# Editing a minibinder for a Thiodictyon PqqD family protein

The surface this binder covers is the edge of a β-sheet, flanked by a tryptophan on one side and a helical patch of leucines on the other, with acidic residues scattered around it. It belongs to the HPr-rel-A system PqqD family protein of Thiodictyon. All structures and binding effects here are computed rather than measured, and may be mistaken.

Target sequence: MLSSASNRPPLYEVCPADKLVWAHWEADSSLYHRGTGETHLLSPLPTEIVRTLERGPLTLTELAAVLAGVCETPDSADWQDKLGRILGDLMALEIVDRRDDED

Starting binder, 68 residues: MPKRKVLILTENGAFIVKASEDGSIITIKAARFSREEIEEIKRENPDLIVIEAESEEEALRQVRELLR

The two are predicted to dock like this:
Amino acid sequence: MLSSASNRPPLYEVCPADKLVWAHWEADSSLYHRGTGETHLLSPLPTEIVRTLERGPLTLTELAAVLAGVCETPDSADWQDKLGRILGDLMALEIVDRRDDED
Amino acid sequence: MPKRKVLILTENGAFIVKASEDGSIITIKAARFSREEIEEIKRENPDLIVIEAESEEEALRQVRELLR
Repeated sequence: MLSSASNRPPLYEVCPADKLVWAHWEADSSLYHRGTGETHLLSPLPTEIVRTLERGPLTLTELAAVLAGVCETPDSADWQDKLGRILGDLMALEIVDRRDDED
Repeated sequence: MPKRKVLILTENGAFIVKASEDGSIITIKAARFSREEIEEIKRENPDLIVIEAESEEEALRQVRELLR
């Protein structure tokens, strides 16, 4: 129907909030997933990803821009690739979901 | 790329710990293996890290040292 102007990049969102239980674990955050029964120890970057997405769904590009500011690092292609790999891990763990839109 | 795995043995059971490739996420899940299965796993995987610990807290401390 419409050209590439109607295509939107995927949105990433946290799974339903009642599934996740946060706790401190020394220097890292601990996240218990009630649905999977697994416990995850997150270093600061995955922690910031999940916390940021708890405020609302974002595309990878939007997430990378927000976190580049927070982490005081350039919003480069390498940065976005790094975040994409972590998002993939979080999706495999059922912590983050990706919503694909129609072309 | 396979992710690193650590097998933790305690009196109460075994746990498999997986680290993401960059080590930023560590996932813990309980598993049960027979004594024979554990010995076979060790023989077939000489690079597998096996930890024996008295408690889960001690085991996780050792895992973080190994995966740092």

The binder's third strand and the loop before it form backbone hydrogen bonds with target T39, L41 and S43, while its second helix lies against target W25. Each variant edits the running best binder, initially the starting design, and is compared with it. Edits carry forward only where stated.

1. What does I28V do in the third strand, where the binder's backbone bonds to target T39? It is predicted to be tolerated, with no gain. The hydrogen bond survives, probably because it does not depend on the methyl group removed.

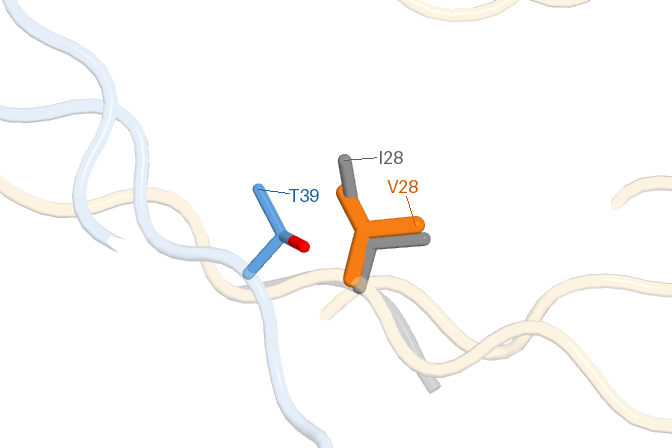
I28V beside target T39, with the old side chain gray, the new one orange and the target blue. These views use one predicted model apiece and draw its polar contacts as dashes; a bond that most other predictions lack is treated as absent in the text.

2. What happens when K3G replaces a loop lysine that forms a salt bridge with target D89? Computed binding stays about level. Glycine makes no lasting contact, which suggests that the bridge contributes little.

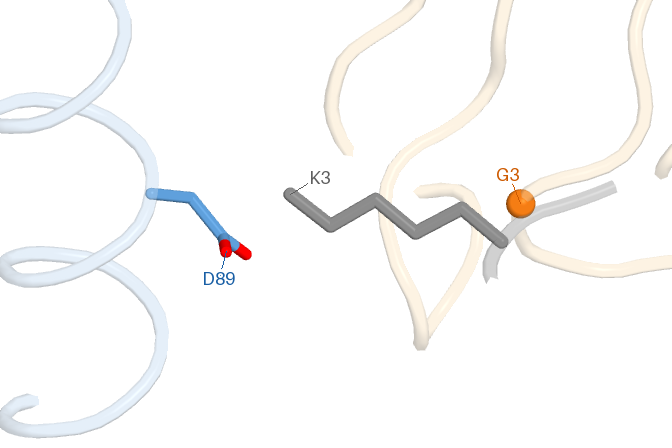
K3G with target D89.

3. How do S20Q and T27N fare, when loop residue S20 grazes target D89 and strand residue T27 rests against target E38 and H40, hydrogen bonding to the histidine? They are predicted to weaken binding greatly. The variant cannot be placed reliably on the target, so its contacts are unknown. Asparagine suits strands less well than β-branched threonine, a possible cause, though neither edit is isolated.

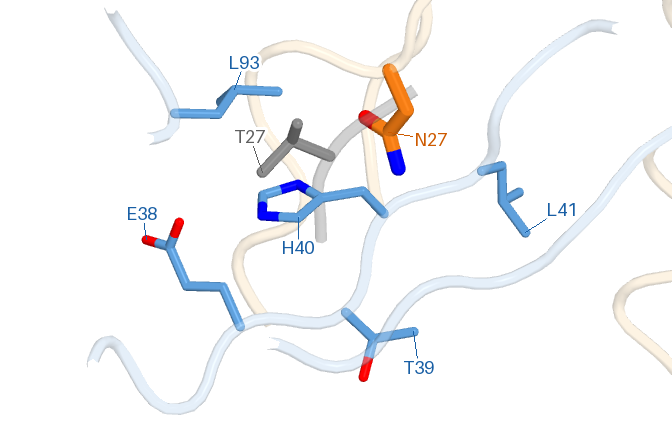
T27N among target E38, T39, H40, L41 and L93.

4. What about S20R alone, at the serine that grazes target D89? The variant ranks about the same. Arginine lies against D89 and forms a salt bridge, whose benefit may be offset by the cost of ordering a long side chain.

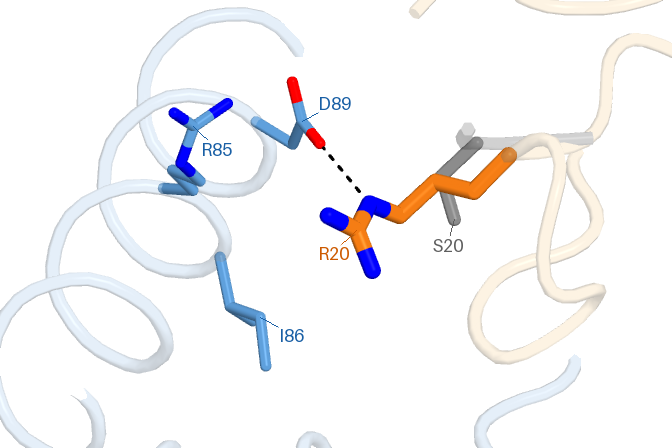
S20R near target R85, I86 and D89.

5. What follows from K29Q and R64E, where strand residue K29 touches target E38, and helix residue R64 leans on target W25 and pairs with E26? Both are predicted to be tolerated together. Q29 only brushes E38, and E64 sits near the similarly charged target D28. Neither positive charge seems essential in this design.

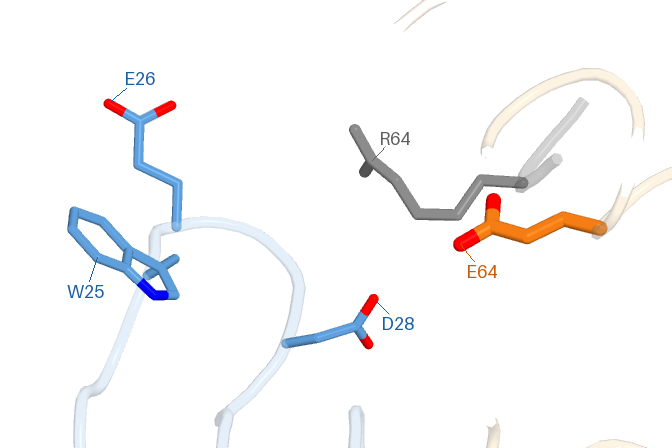
R64E with target W25, E26 and D28.

6. How does the binder take D22Y, in a loop that skims target I86, with R64W, at the arginine contacting target W25 and E26? The pair is predicted to be damaging. No dependable model of the complex emerges. One or both bulky rings may be hard to accommodate, but there are no contacts to confirm this.

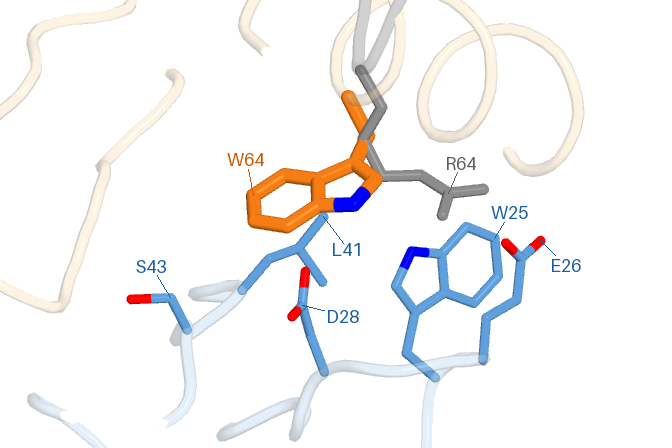
R64W laid onto the earlier design's pose, with target W25, E26, D28, L41 and S43.

7. What comes of T27N with K29I, at strand residues that both touch target E38, with T27 also bonding to target H40? Computed binding goes down, and the binder's placement is uncertain. Both variants containing T27N lose ground, which points to the threonine as important, although it is never changed alone.

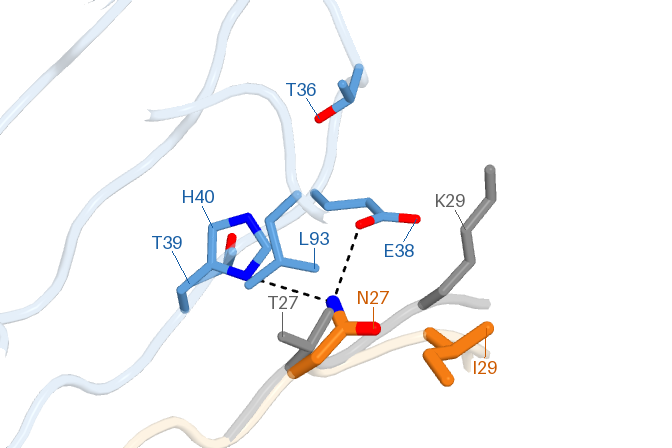
T27N and K29I with target T36, E38, T39, H40 and L93.

8. What is the effect of K18R in the second strand, F33L in a loop and Q62M in the second helix, all at positions without regular target contact? They are predicted to strengthen binding, and the variant becomes the running best. R18 forms a salt bridge with target E38 and binder E57 now meets target W25, while L33 and M62 remain out of contact. The bridge is a plausible contributor, but the three edits cannot be separated.

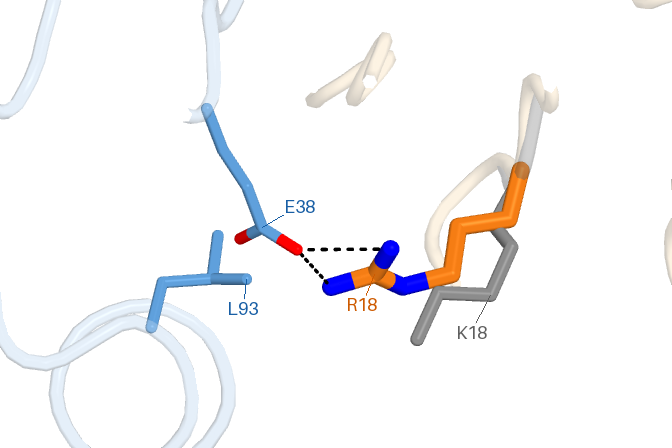
K18R with target E38 and L93.

9. What do S20D and L60D do, one at the fringe of target D89 and the other replacing a helix leucine against target W25? They are predicted to destabilize the complex. D20 puts negative charge next to D89, and D60 makes no lasting contact. Binder E57 also leaves W25, and binder R64 leaves target D28. Repulsion and lost hydrophobic contact may both play a part.

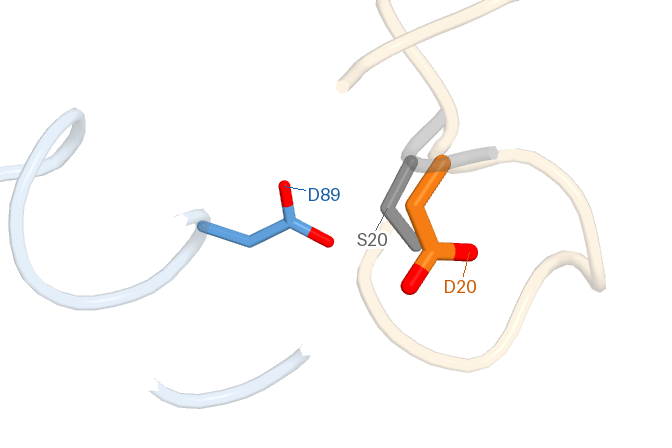
S20D beside target D89.

10. How does L60Y compare with the leucine that lies against target W25? Predicted binding is essentially unchanged. The tyrosine makes only glancing contact with W25, so its ring appears to add little in this setting.

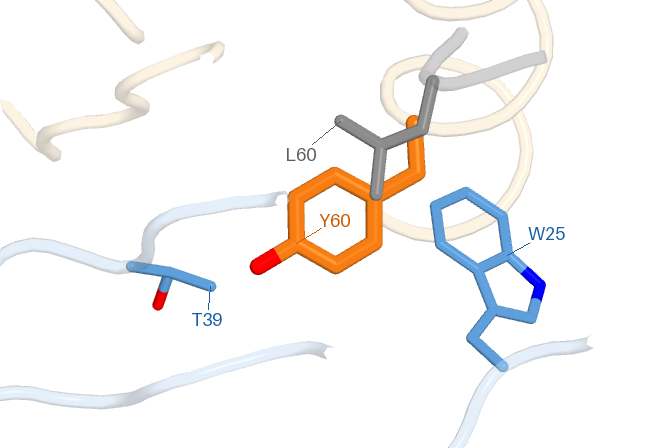
L60Y with target W25 and T39.

11. What if E57F and L60R replace two helix residues that both touch target W25? The edits are predicted to be tolerated, without improvement. F57 keeps the contact, while R60 hardly reaches the tryptophan. The effects could be small or could cancel.

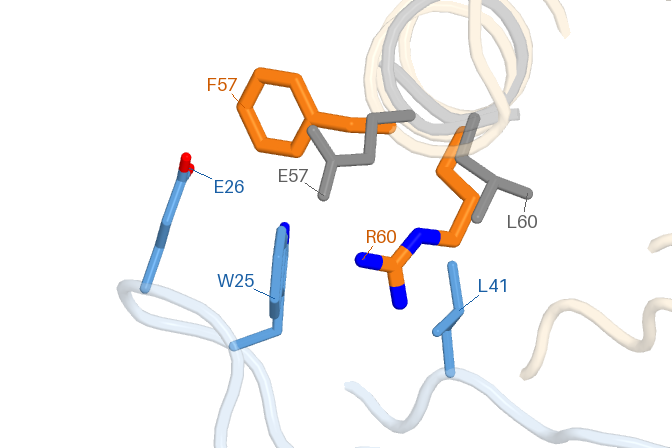
E57F and L60R with target W25, E26 and L41.

12. Does V6L matter, at a first-strand position away from the target? The ranking holds about steady. Leucine stays off the interface too, consistent with a conservative change that the fold absorbs.

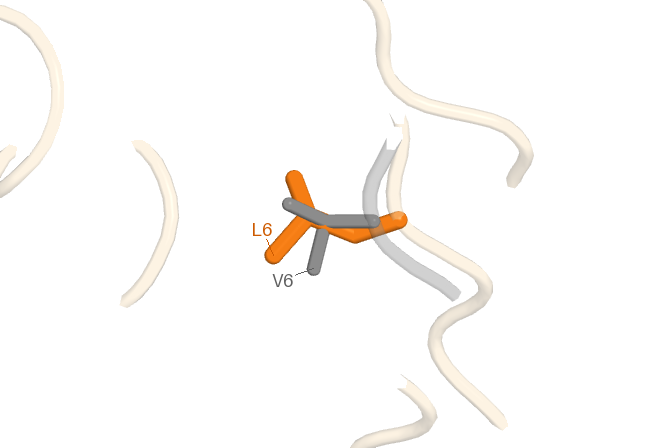
V6L, with no target residue close enough to draw.

13. What does V63A do at a second-helix position that also lies off the interface? It is predicted to be advantageous and joins the running best. A63 itself makes no contact, but its neighbor R64 regains target W25 and the salt bridge with E26, and also reaches target L41. The smaller side chain may let the helix settle differently against the target.

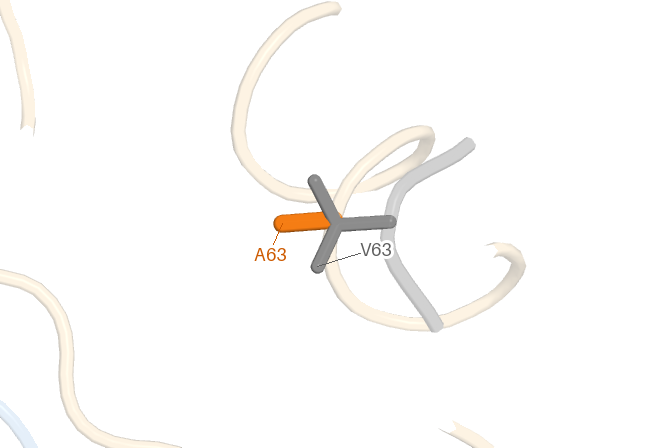
V63A, with no target residue within drawing range.

14. What happens when V6L is paired with I49E in the fourth strand, neither site being in steady touch with the target? Computed binding goes up, and both edits carry forward. The new side chains remain off the interface, yet binder I26 and L67 gain contact with target L41, and L67 with target D28. Binder S24 loses a hydrogen bond to target S43. The effect looks indirect and, since V6L alone changes little in an earlier design, may come from I49E or the combination.

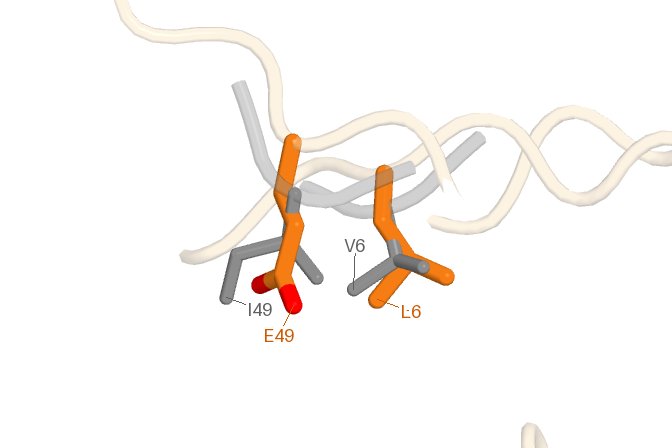
V6L and I49E, with no target residue near enough to show.

15. How do R4P in the opening loop and L60Y in the helix fare, when neither old residue now holds a target contact? They are predicted to stabilize the complex and enter the running best. Y60 lies against target W25 and T39, and although P4 makes no contact, binder M1 now reaches target L93. L60Y alone is neutral in variant 10, so the intervening edits may position its ring better, or proline may help by restraining the loop.

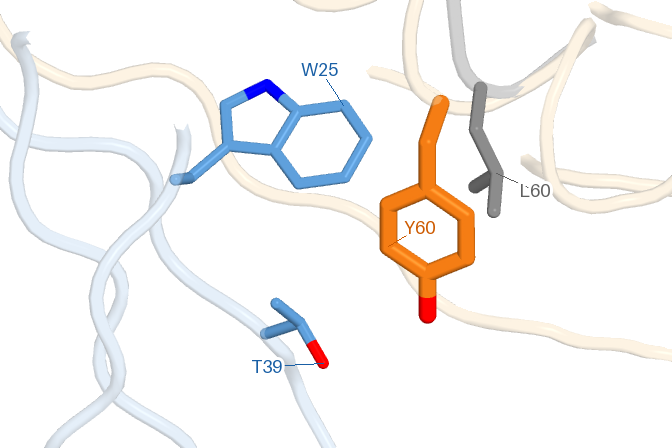
L60Y beside target W25 and T39.

16. What results from S20E and E21V, at loop residues that brush target D89, together with I26M, where both side chain and backbone engage target L41? The variant ranks far worse. E20 presses against target D89 and L93, bringing two acids together. M26 keeps the backbone bond but loses the side-chain fit, binder M1 leaves L93, and binder K29 loses its bond to the backbone of target T36. Repulsion and poorer packing probably outweigh the gains, which include backbone hydrogen bonds from binder V21 and D22 to D89.

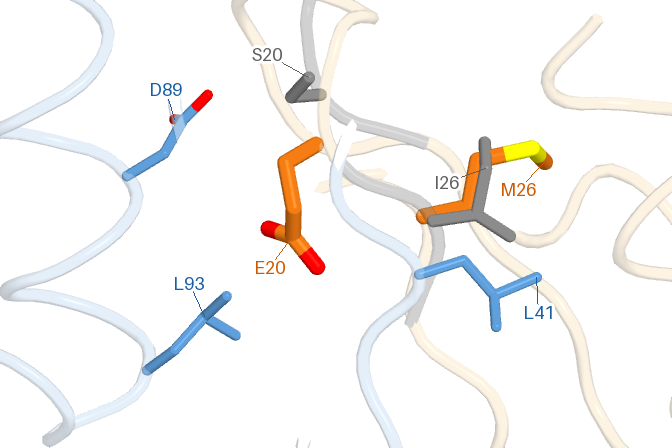
I26M and S20E with target L41, D89 and L93.

17. What about I25F, K29R and Y60V, when I25 nestles among target L42, P46 and L90, K29 contacts target T36 and E38, and Y60 covers target W25 and T39? Computed binding drops sharply. F25 keeps those neighbors and adds target D89 and L93, while binder M1 loses L93. R29 retains E38 but not the T36 bond, and V60 falls out of contact. The missing tyrosine, crowding by phenylalanine and the lost bond are all possible causes.

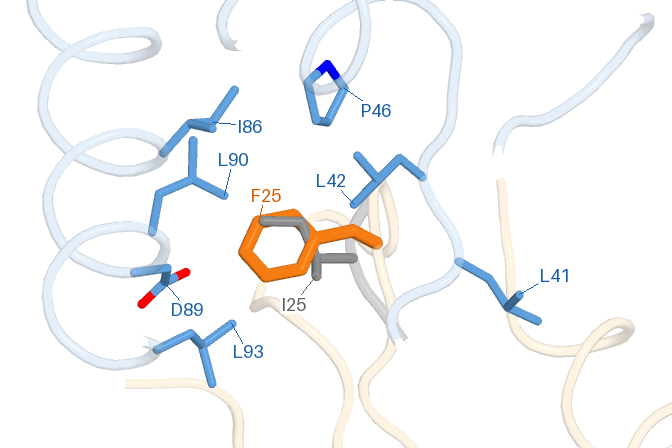
I25F among target L41, L42, P46, I86, D89, L90 and L93.

The overall best is variant 15, which carries R4P, V6L, K18R, F33L, I49E, L60Y, Q62M and V63A. It ranks far better than the start, and its interface is predicted with confidence.

Final binder: MPKPKLLILTENGAFIVRASEDGSIITIKAARLSREEIEEIKRENPDLEVIEAESEEEAYRMARELLR

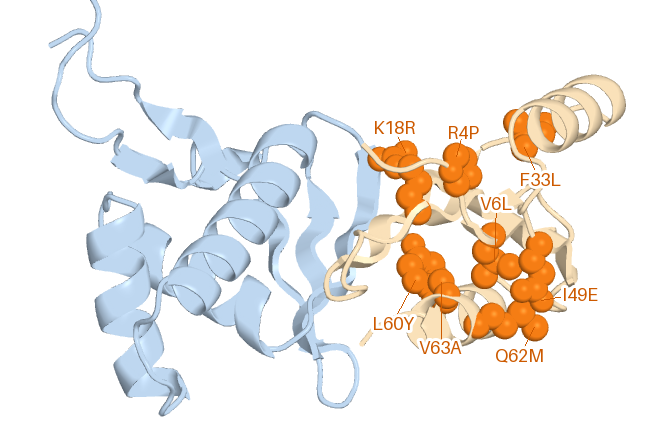
The final complex, with the target pale blue, the binder pale orange and side chains that differ from the start as orange spheres.

What does this target want from a binder? The predictions favor a strand that pairs with its sheet edge, with the backbones of binder S24, I26 and I28 bonded to target S43, L41 and T39. β-branched side chains suit this stretch: isoleucine at 25 for target L42, P46 and L90, isoleucine at 26 for target L41, and threonine at 27 for target H40. Nearby, the basic binder residues R18 and K29 meet target E38.

On the helix side, the favored design covers target W25 with an aromatic Y60 and a long R64, and target L41 with a hydrophobic L67. These contacts appear to depend partly on residues away from the interface, as V63A shows.

Salt bridges to target D89 make little predicted difference. The predictions argue against acids at binder position 20, asparagine at 27, aspartate or valine at 60, replacing I25 with phenylalanine or I26 with methionine, and paired aromatics at 22 and 64, though each of these warnings comes from variants with several edits.